# Side-chain substitutions in a minibinder against a DUF5666 domain

The target is a DUF5666 domain-containing protein from Verrucomicrobiales: MLHHITAATIVGLMAMGASSSAAVAPLSPENLRKGSTHIITGRVLEVKSRTEKSQFEGAFGLHLDRVFAIRLQVMKVSKGKGVTPGEKVIVTAWQPATRIPPLPGPQGHSPVPEKGQVVTVHVVSRKGASFVPFMPNGIRIDDPKPAR

The starting minibinder has 93 residues: SKKYKKKVAKKLRKLLKKLLKKAKKSGSKKAKKFAKKVEKFIKKLEGDDIDSITKDDIEEVLPGMIDLRPELGLSGNEVQEALLFFSAIIQSQ

Co-folded model of the target and the binder:
Amino acid sequence: MLHHITAATIVGLMAMGASSSAAVAPLSPENLRKGSTHIITGRVLEVKSRTEKSQFEGAFGLHLDRVFAIRLQVMKVSKGKGVTPGEKVIVTAWQPATRIPPLPGPQGHSPVPEKGQVVTVHVVSRKGASFVPFMPNGIRIDDPKPAR
Amino acid sequence: SKKYKKKVAKKLRKLLKKLLKKAKKSGSKKAKKFAKKVEKFIKKLEGDDIDSITKDDIEEVLPGMIDLRPELGLSGNEVQEALLFFSAIIQSQ
């Protein structure tokens, strides 16, 4: 007797090791600090994703990005104004999703965190109280274990 | 692809020329030194040849871009855009 399947999806580990040898070198701690408007430590409450046409590469074929809206419960603010512990903020990251034909191009952010993890993000503020981490290493996982 | 590399070179050159203009307008000692580094980078982009751009070339420009961001009135988005193009260059090699 066949029961319902849950599509599960688990592909959350597409973190693909990092074929990152092809990325711009990670920014130094000093450059991350200098460039950031905010440095925020928080617990990941939710990660939603959607697929969008790549803003840069979309003109070169079927090139889509997976865009992640990472909702954080702020625990600590090491730099920046207008954000306090206890608030919730959105950090937007991306990774390549579809590249047809294959195109060696920017690899977005790595890693992208999961619900329950504690992260520190080096970000710039954007209108609408959202934040964009520096590519490629503006997101650091401080506590790698998911809350589950 | 040659069309992709040409597009990257053109977009980055446009961004760097804007940055050069801001650095020259600023006139500070740091901004003048940075402007010279940006001019050198722009010259390497002539002919749309990004294959000769090295990580060292990027490191000659990127720290100044970050350090001078407030003085030059660069938004964080403009710095992120430059990182996108630098990444595209390295990745295309």

Binder helix 1 initially meets target Phe56, Glu57, Phe60 and Leu103, while helix 3 reaches target Asn31 and Lys34. Helix 4 lies against target Ala22 to Val24, Pro106 and Pro133 to Met135. All structures and binding effects here are computed, not measured, and may be mistaken. Each step modifies the parent sequence, the best design up to that point.

## 1. Positions 7, 83 and 84

With Lys7 to Arg, Leu83 to Ala and Leu84 to Phe, the variant is predicted to bind better and becomes the parent. Where Leu84 touched target Pro106 and Met135, Phe84 meets Phe56, Glu57, Trp94 and Pro106. Arg7 adds a hydrogen bond to the target Phe60 backbone. These gains plausibly outweigh position 83 losing target Leu27 and Phe134.

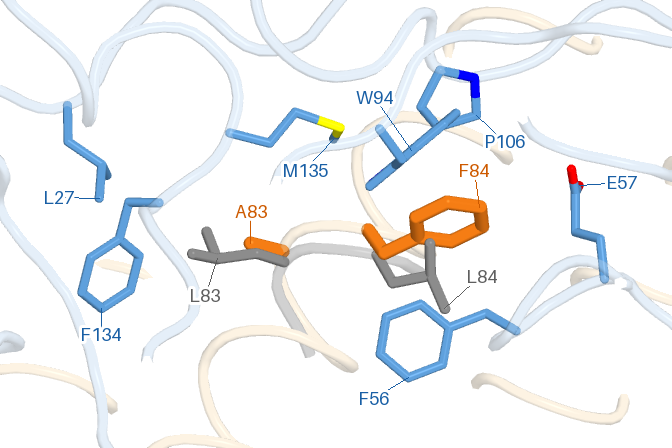
Leu84 to Phe and Leu83 to Ala near target Phe56, Trp94 and Phe134, with old side chains gray, new ones orange and target residues blue. In every panel, a dashed line is a polar contact in that particular model; some don't hold up in repeat predictions, and the text doesn't count them.

## 2. Positions 4, 76 and 80

Given Tyr4 to Leu, Gly76 to Trp and Gln80 to Met, predicted binding drops sharply, and no reliable pose emerges. Leucine and methionine cannot reproduce the hydrogen bonds from Tyr4 to target Glu57 and from Gln80 to the target Val132 backbone. Tryptophan may also crowd target Val124.

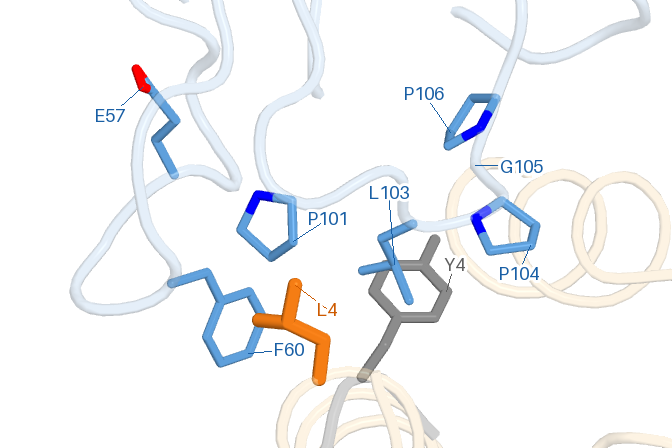
Tyr4 to Leu near target Glu57, Phe60 and Leu103.

## 3. Positions 62, 69 and 84

The computed effect of Leu62 to Glu, Arg69 to His and Phe84 to Leu is strongly unfavorable, leaving the pose uncertain. Leu62 and Arg69 only graze the target, so removing the Phe84 ring is the likeliest cause, although the starting design accommodates leucine there.

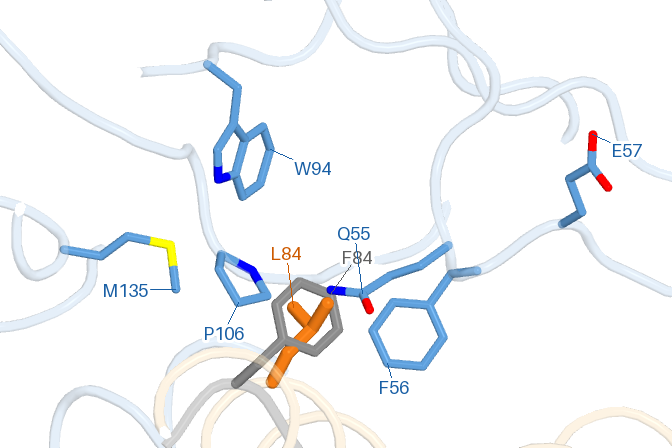
Phe84 to Leu near target Phe56, Trp94 and Pro106.

## 4. Positions 1, 7 and 76

With Ser1 to Ala, Arg7 to Met and Gly76 to Glu, modelled recognition is far poorer, with no dependable placement. Methionine forfeits the hydrogen bond from Arg7 to the target Phe60 backbone, and glutamate may force a charge against nonpolar target Val124.

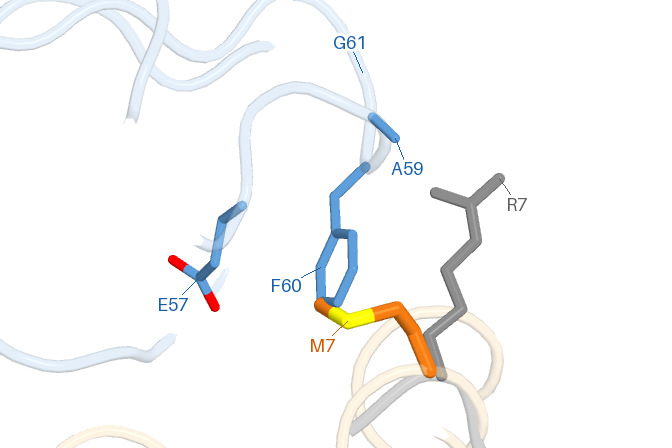
Arg7 to Met near target Phe60, with the variant superimposed on the parent's pose.

## 5. Positions 13, 63 and 83

Together, Arg13 to Lys, Pro63 to Ala and Ala83 to Gln help predicted binding and are carried forward. Unlike alanine, Gln83 reaches target Val24 and Met135, and its amide hydrogen-bonds to the Met135 backbone. Positions 13 and 63 make no persistent contact, which points to Gln83 without isolating it.

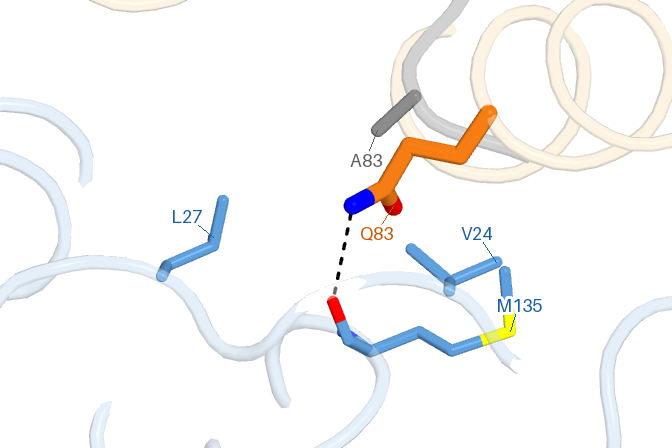
Ala83 to Gln near target Val24 and Met135.

## 6. Positions 7, 77, 84 and 85

For the binder carrying Arg7 to Asn, Asn77 to Phe, Phe84 to Gln and Phe85 to Lys, predicted association is strongly disfavored, and its geometry is unresolved. Polar side chains replace the rings that covered target Phe56, Phe60 and Pro106, probably sacrificing hydrophobic burial.

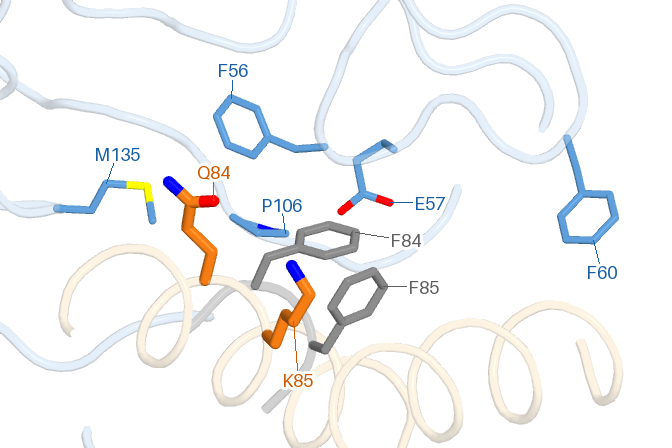
Phe84 to Gln and Phe85 to Lys near target Phe56 and Phe60.

## 7. Positions 4, 66 and 83

With Tyr4 to Arg, Ile66 to Pro and Gln83 to Ala, the variant is expected to bind far worse and cannot be placed reliably. Alanine cannot hydrogen-bond to target Met135 as Gln83 does, but earlier parents tolerate it. Proline may distort helix 3 where Ile66 met target Leu27 and Asn31.

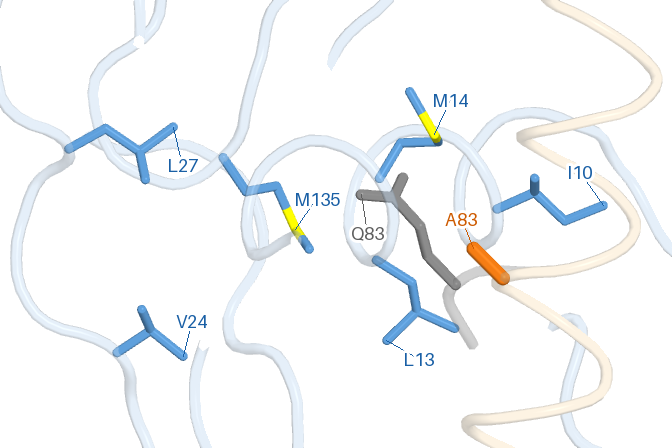
Gln83 to Ala near target Val24 and Met135.

## 8. Positions 66, 84 and 85

Given Ile66 to Val, Phe84 to Met and Phe85 to Tyr, computed binding falls steeply. Val66 trades target Leu27 and Asn31 for Lys34 and Gly35, and Tyr85 trades Phe60 for Phe56. Met84 keeps target Phe56 and gains Trp94 and Met135, but loses Glu57 and Pro106. These exchanges do not clearly explain so large a decline.

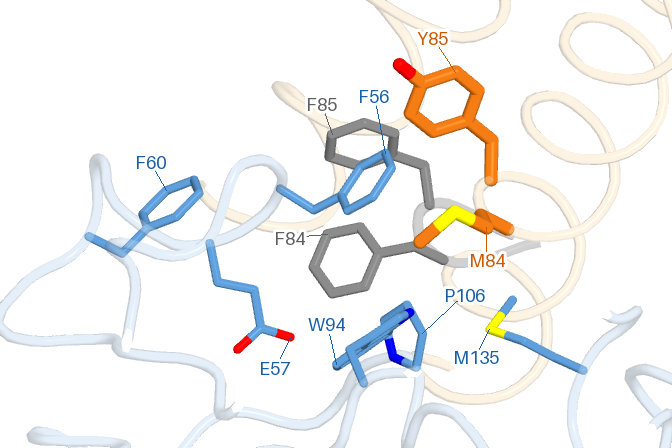
Phe84 to Met and Phe85 to Tyr near target Phe56, Phe60 and Pro106.

## 9. Positions 4, 7, 60 and 79

The predicted effect of Tyr4 to Arg, Arg7 to Lys, Glu60 to Asp and Val79 to Ile is favorable, giving a new parent. Arg4 retains target Phe60 and Leu103, suggesting it was not the main liability in step 7. Lys7 adds a hydrogen bond to the target Ala59 backbone. The larger Ile79 stays against target Phe134, and Asp60 makes no lasting contact.

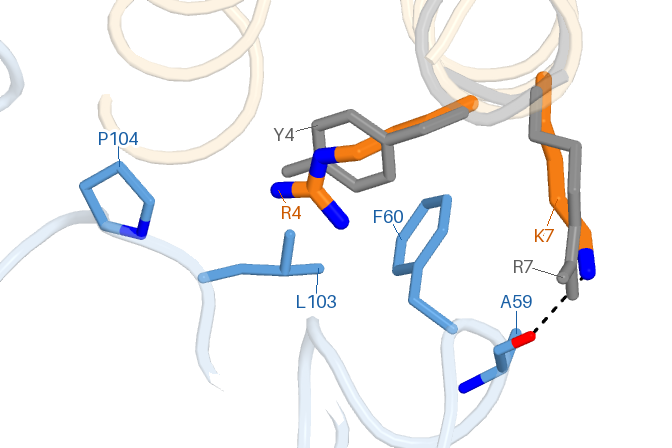
Tyr4 to Arg and Arg7 to Lys near target Ala59, Phe60 and Leu103.

## 10. Positions 4, 81 and 87

With Arg4 to Gln, Glu81 to Arg and Ser87 to Leu, modelled recognition is poorer. The shorter Gln4 loses target Phe60, and Arg81 exchanges packing on target Phe56 for a backbone hydrogen bond to Gln55. Leu87 touches more surface but gives up serine's hydrogen bond to the target Ala22 backbone.

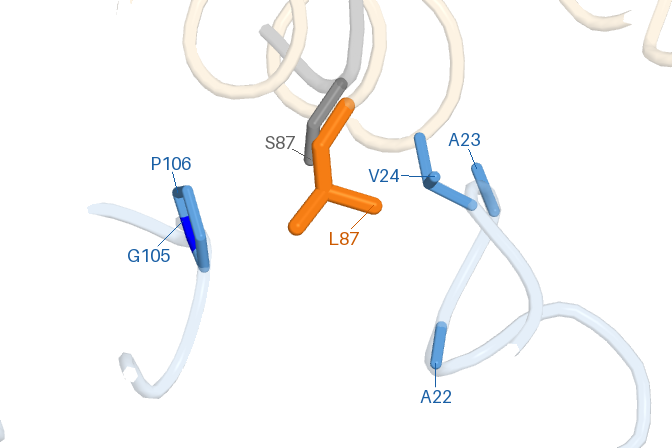
Ser87 to Leu near target Ala22, Val24 and Pro106.

## 11. Positions 67, 85 and 87

Combining Asp67 to Leu, Phe85 to Val and Ser87 to Phe severely hurts predicted binding and yields no convincing complex. The salt bridge from Asp67 to target Lys34 cannot form, valine offers target Phe60 less surface, and Phe87 may be too bulky beside target Pro106.

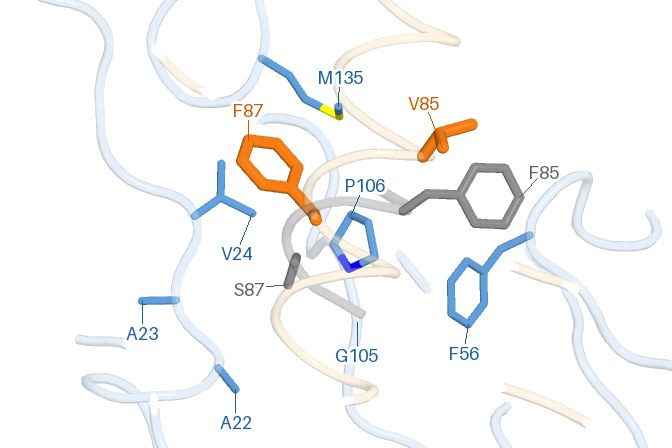
Ser87 to Phe and Phe85 to Val near target Ala22, Phe56 and Pro106.

## 12. Positions 4, 80 and 83

With Arg4 to Lys, Gln80 to Phe and Gln83 to Leu, computed association is heavily disfavored, and the pose is undetermined. The glutamines hydrogen-bonded to target Trp94 and the Pro133 and Met135 backbone. Their nonpolar replacements probably leave these groups without partners.

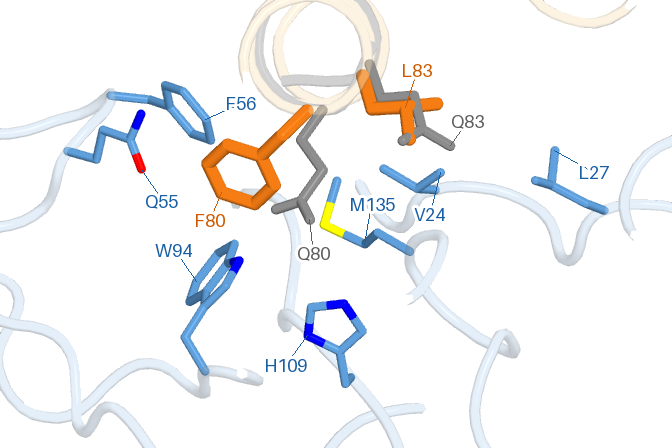
Gln80 to Phe and Gln83 to Leu near target Trp94 and Met135, with the variant superimposed on the parent's pose.

## 13. Positions 76, 80 and 84

With Gly76 to Ala, Gln80 to Leu and Phe84 to Ala, the variant is predicted to bind much worse. Ala76 rests against target Val124, and Leu80 against Val132 and Phe134, but glutamine's hydrogen bonds vanish. Ala84 retains only target Phe56, losing Glu57, Phe60 and Pro106. Either loss could contribute.

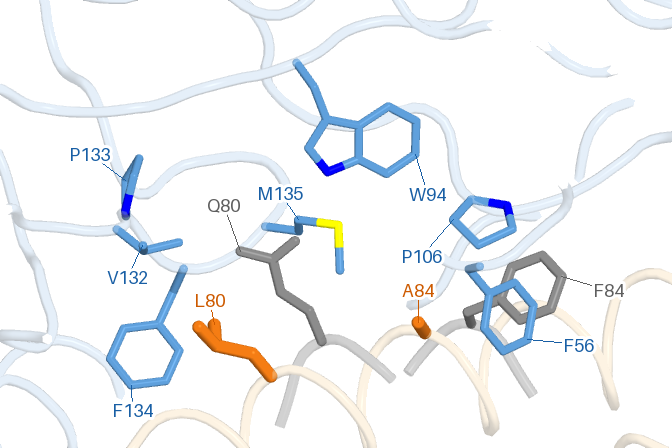
Gln80 to Leu and Phe84 to Ala near target Phe56, Trp94 and Phe134.

## 14. Positions 79, 81 and 91

Given Ile79 to Gln, Glu81 to Asp and Gln91 to Arg, expected binding drops greatly, and the binder shifts. Gln79 still meets target Phe134, though a polar amide probably suits that ring less well. The shorter Asp81 loses target Phe56. Arg91 leaves target Ala22 and Pro104 for Ala23, Gly105 and a backbone hydrogen bond to Ser19.

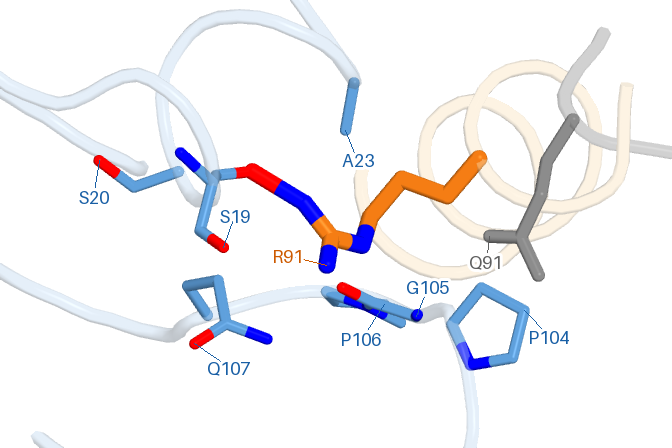
Gln91 to Arg near target Ser19, Ala23 and Gly105.

## 15. Positions 19, 66 and 69

The computed effect of Leu19 to Val, Ile66 to Met and Arg69 to Lys is favorable, and the variant becomes the parent. Flexible Met66 keeps target Leu27 and Asn31 and extends to Lys34 and Gly35. Lys69 still touches target Gly35, without arginine's hydrogen bond, while Val19 makes no stable contact. The pose shifts, and Arg4 gains a salt bridge to target Glu57, so the benefit may be distributed.

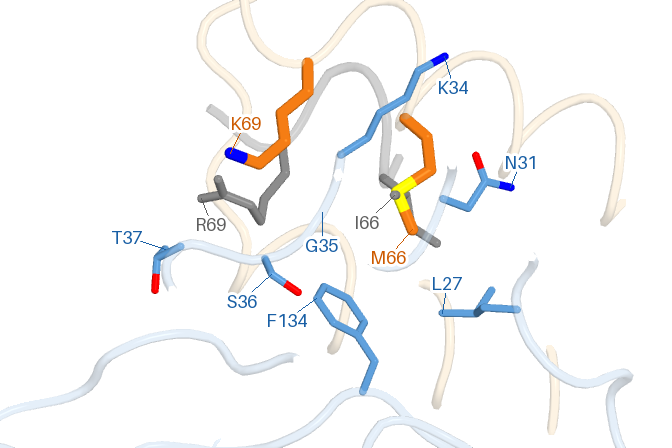
Ile66 to Met and Arg69 to Lys near target Leu27, Lys34 and Gly35.

## 16. Positions 7, 80, 83 and 91

With Lys7 to Pro, Gln80 to Arg, Gln83 to Met and Gln91 to Ser, predicted recognition is far poorer, with no trustworthy pose. The glutamines hydrogen-bonded to the target backbone at Val132, Pro133, Met135 and Gly105. Arg80 may also repel target Arg126, and proline may disrupt helix 1.

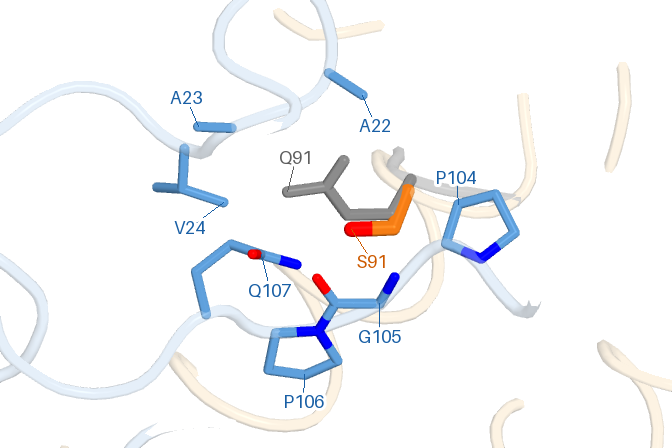
Gln91 to Ser near target Ala23 and Gly105, with the variant superimposed on the parent's pose.

## 17. Positions 8, 66 and 77

Together, Val8 to Phe, Met66 to His and Asn77 to Gln greatly hurt modelled binding, and the binder docks differently. Phe8 loses target Phe56, Gln77 loses the hydrogen bond to target Arg126, and His66 lies at target Thr51, Ala97 and Thr98. These contacts do not reveal which substitution drives the move.

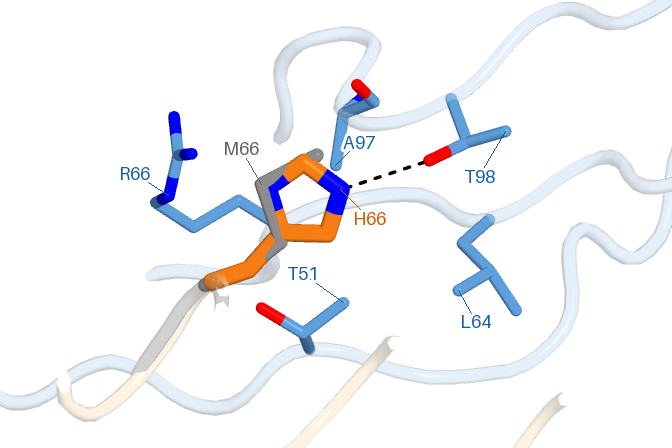
Met66 to His near target Thr51, Ala97 and Thr98, with the parent superimposed on the variant's pose.

## What the predictions favor

The best design combines steps 1, 5, 9 and 15. It is predicted to bind far better than the start, with a confidently modelled interface: SKKRKKKVAKKLKKLLKKVLKKAKKSGSKKAKKFAKKVEKFIKKLEGDDIDSITKDDIEDVLAGMMDLKPELGLSGNEIQEAQFFFSAIIQSQ

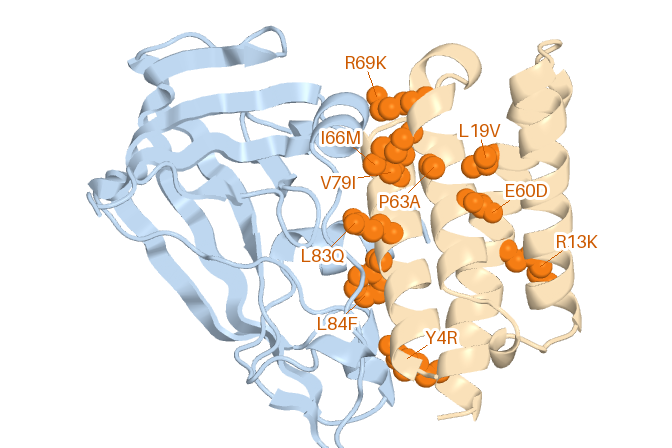
The final complex, with the target pale blue, the binder pale orange and side chains differing from the start as orange spheres.

Because substitutions come in groups, individual preferences remain inferences. On helix 4, the predictions favor aromatic Phe84 and Phe85 against target Phe56, with Phe84 also reaching Trp94, Pro106 and Met135, and nonpolar Ile79 against target Phe134. Gln80, Gln83 and Gln91 supply amides for the target backbone, while Asn77 and Gln80 hydrogen-bond to target Arg126. Positions 87 and 88 stay small beside target Pro106.

On helix 1, Arg4 pairs with target Glu57, and Lys7 and Val8 cover the neighboring aromatic surface. On helix 3, Met66 spans target Leu27 to Gly35, and acidic Asp67 pairs with target Lys34.

The predictions argue against losing the ring at binder position 84, replacing Gln80, enlarging positions 76 or 87, and placing proline at positions 7 or 66.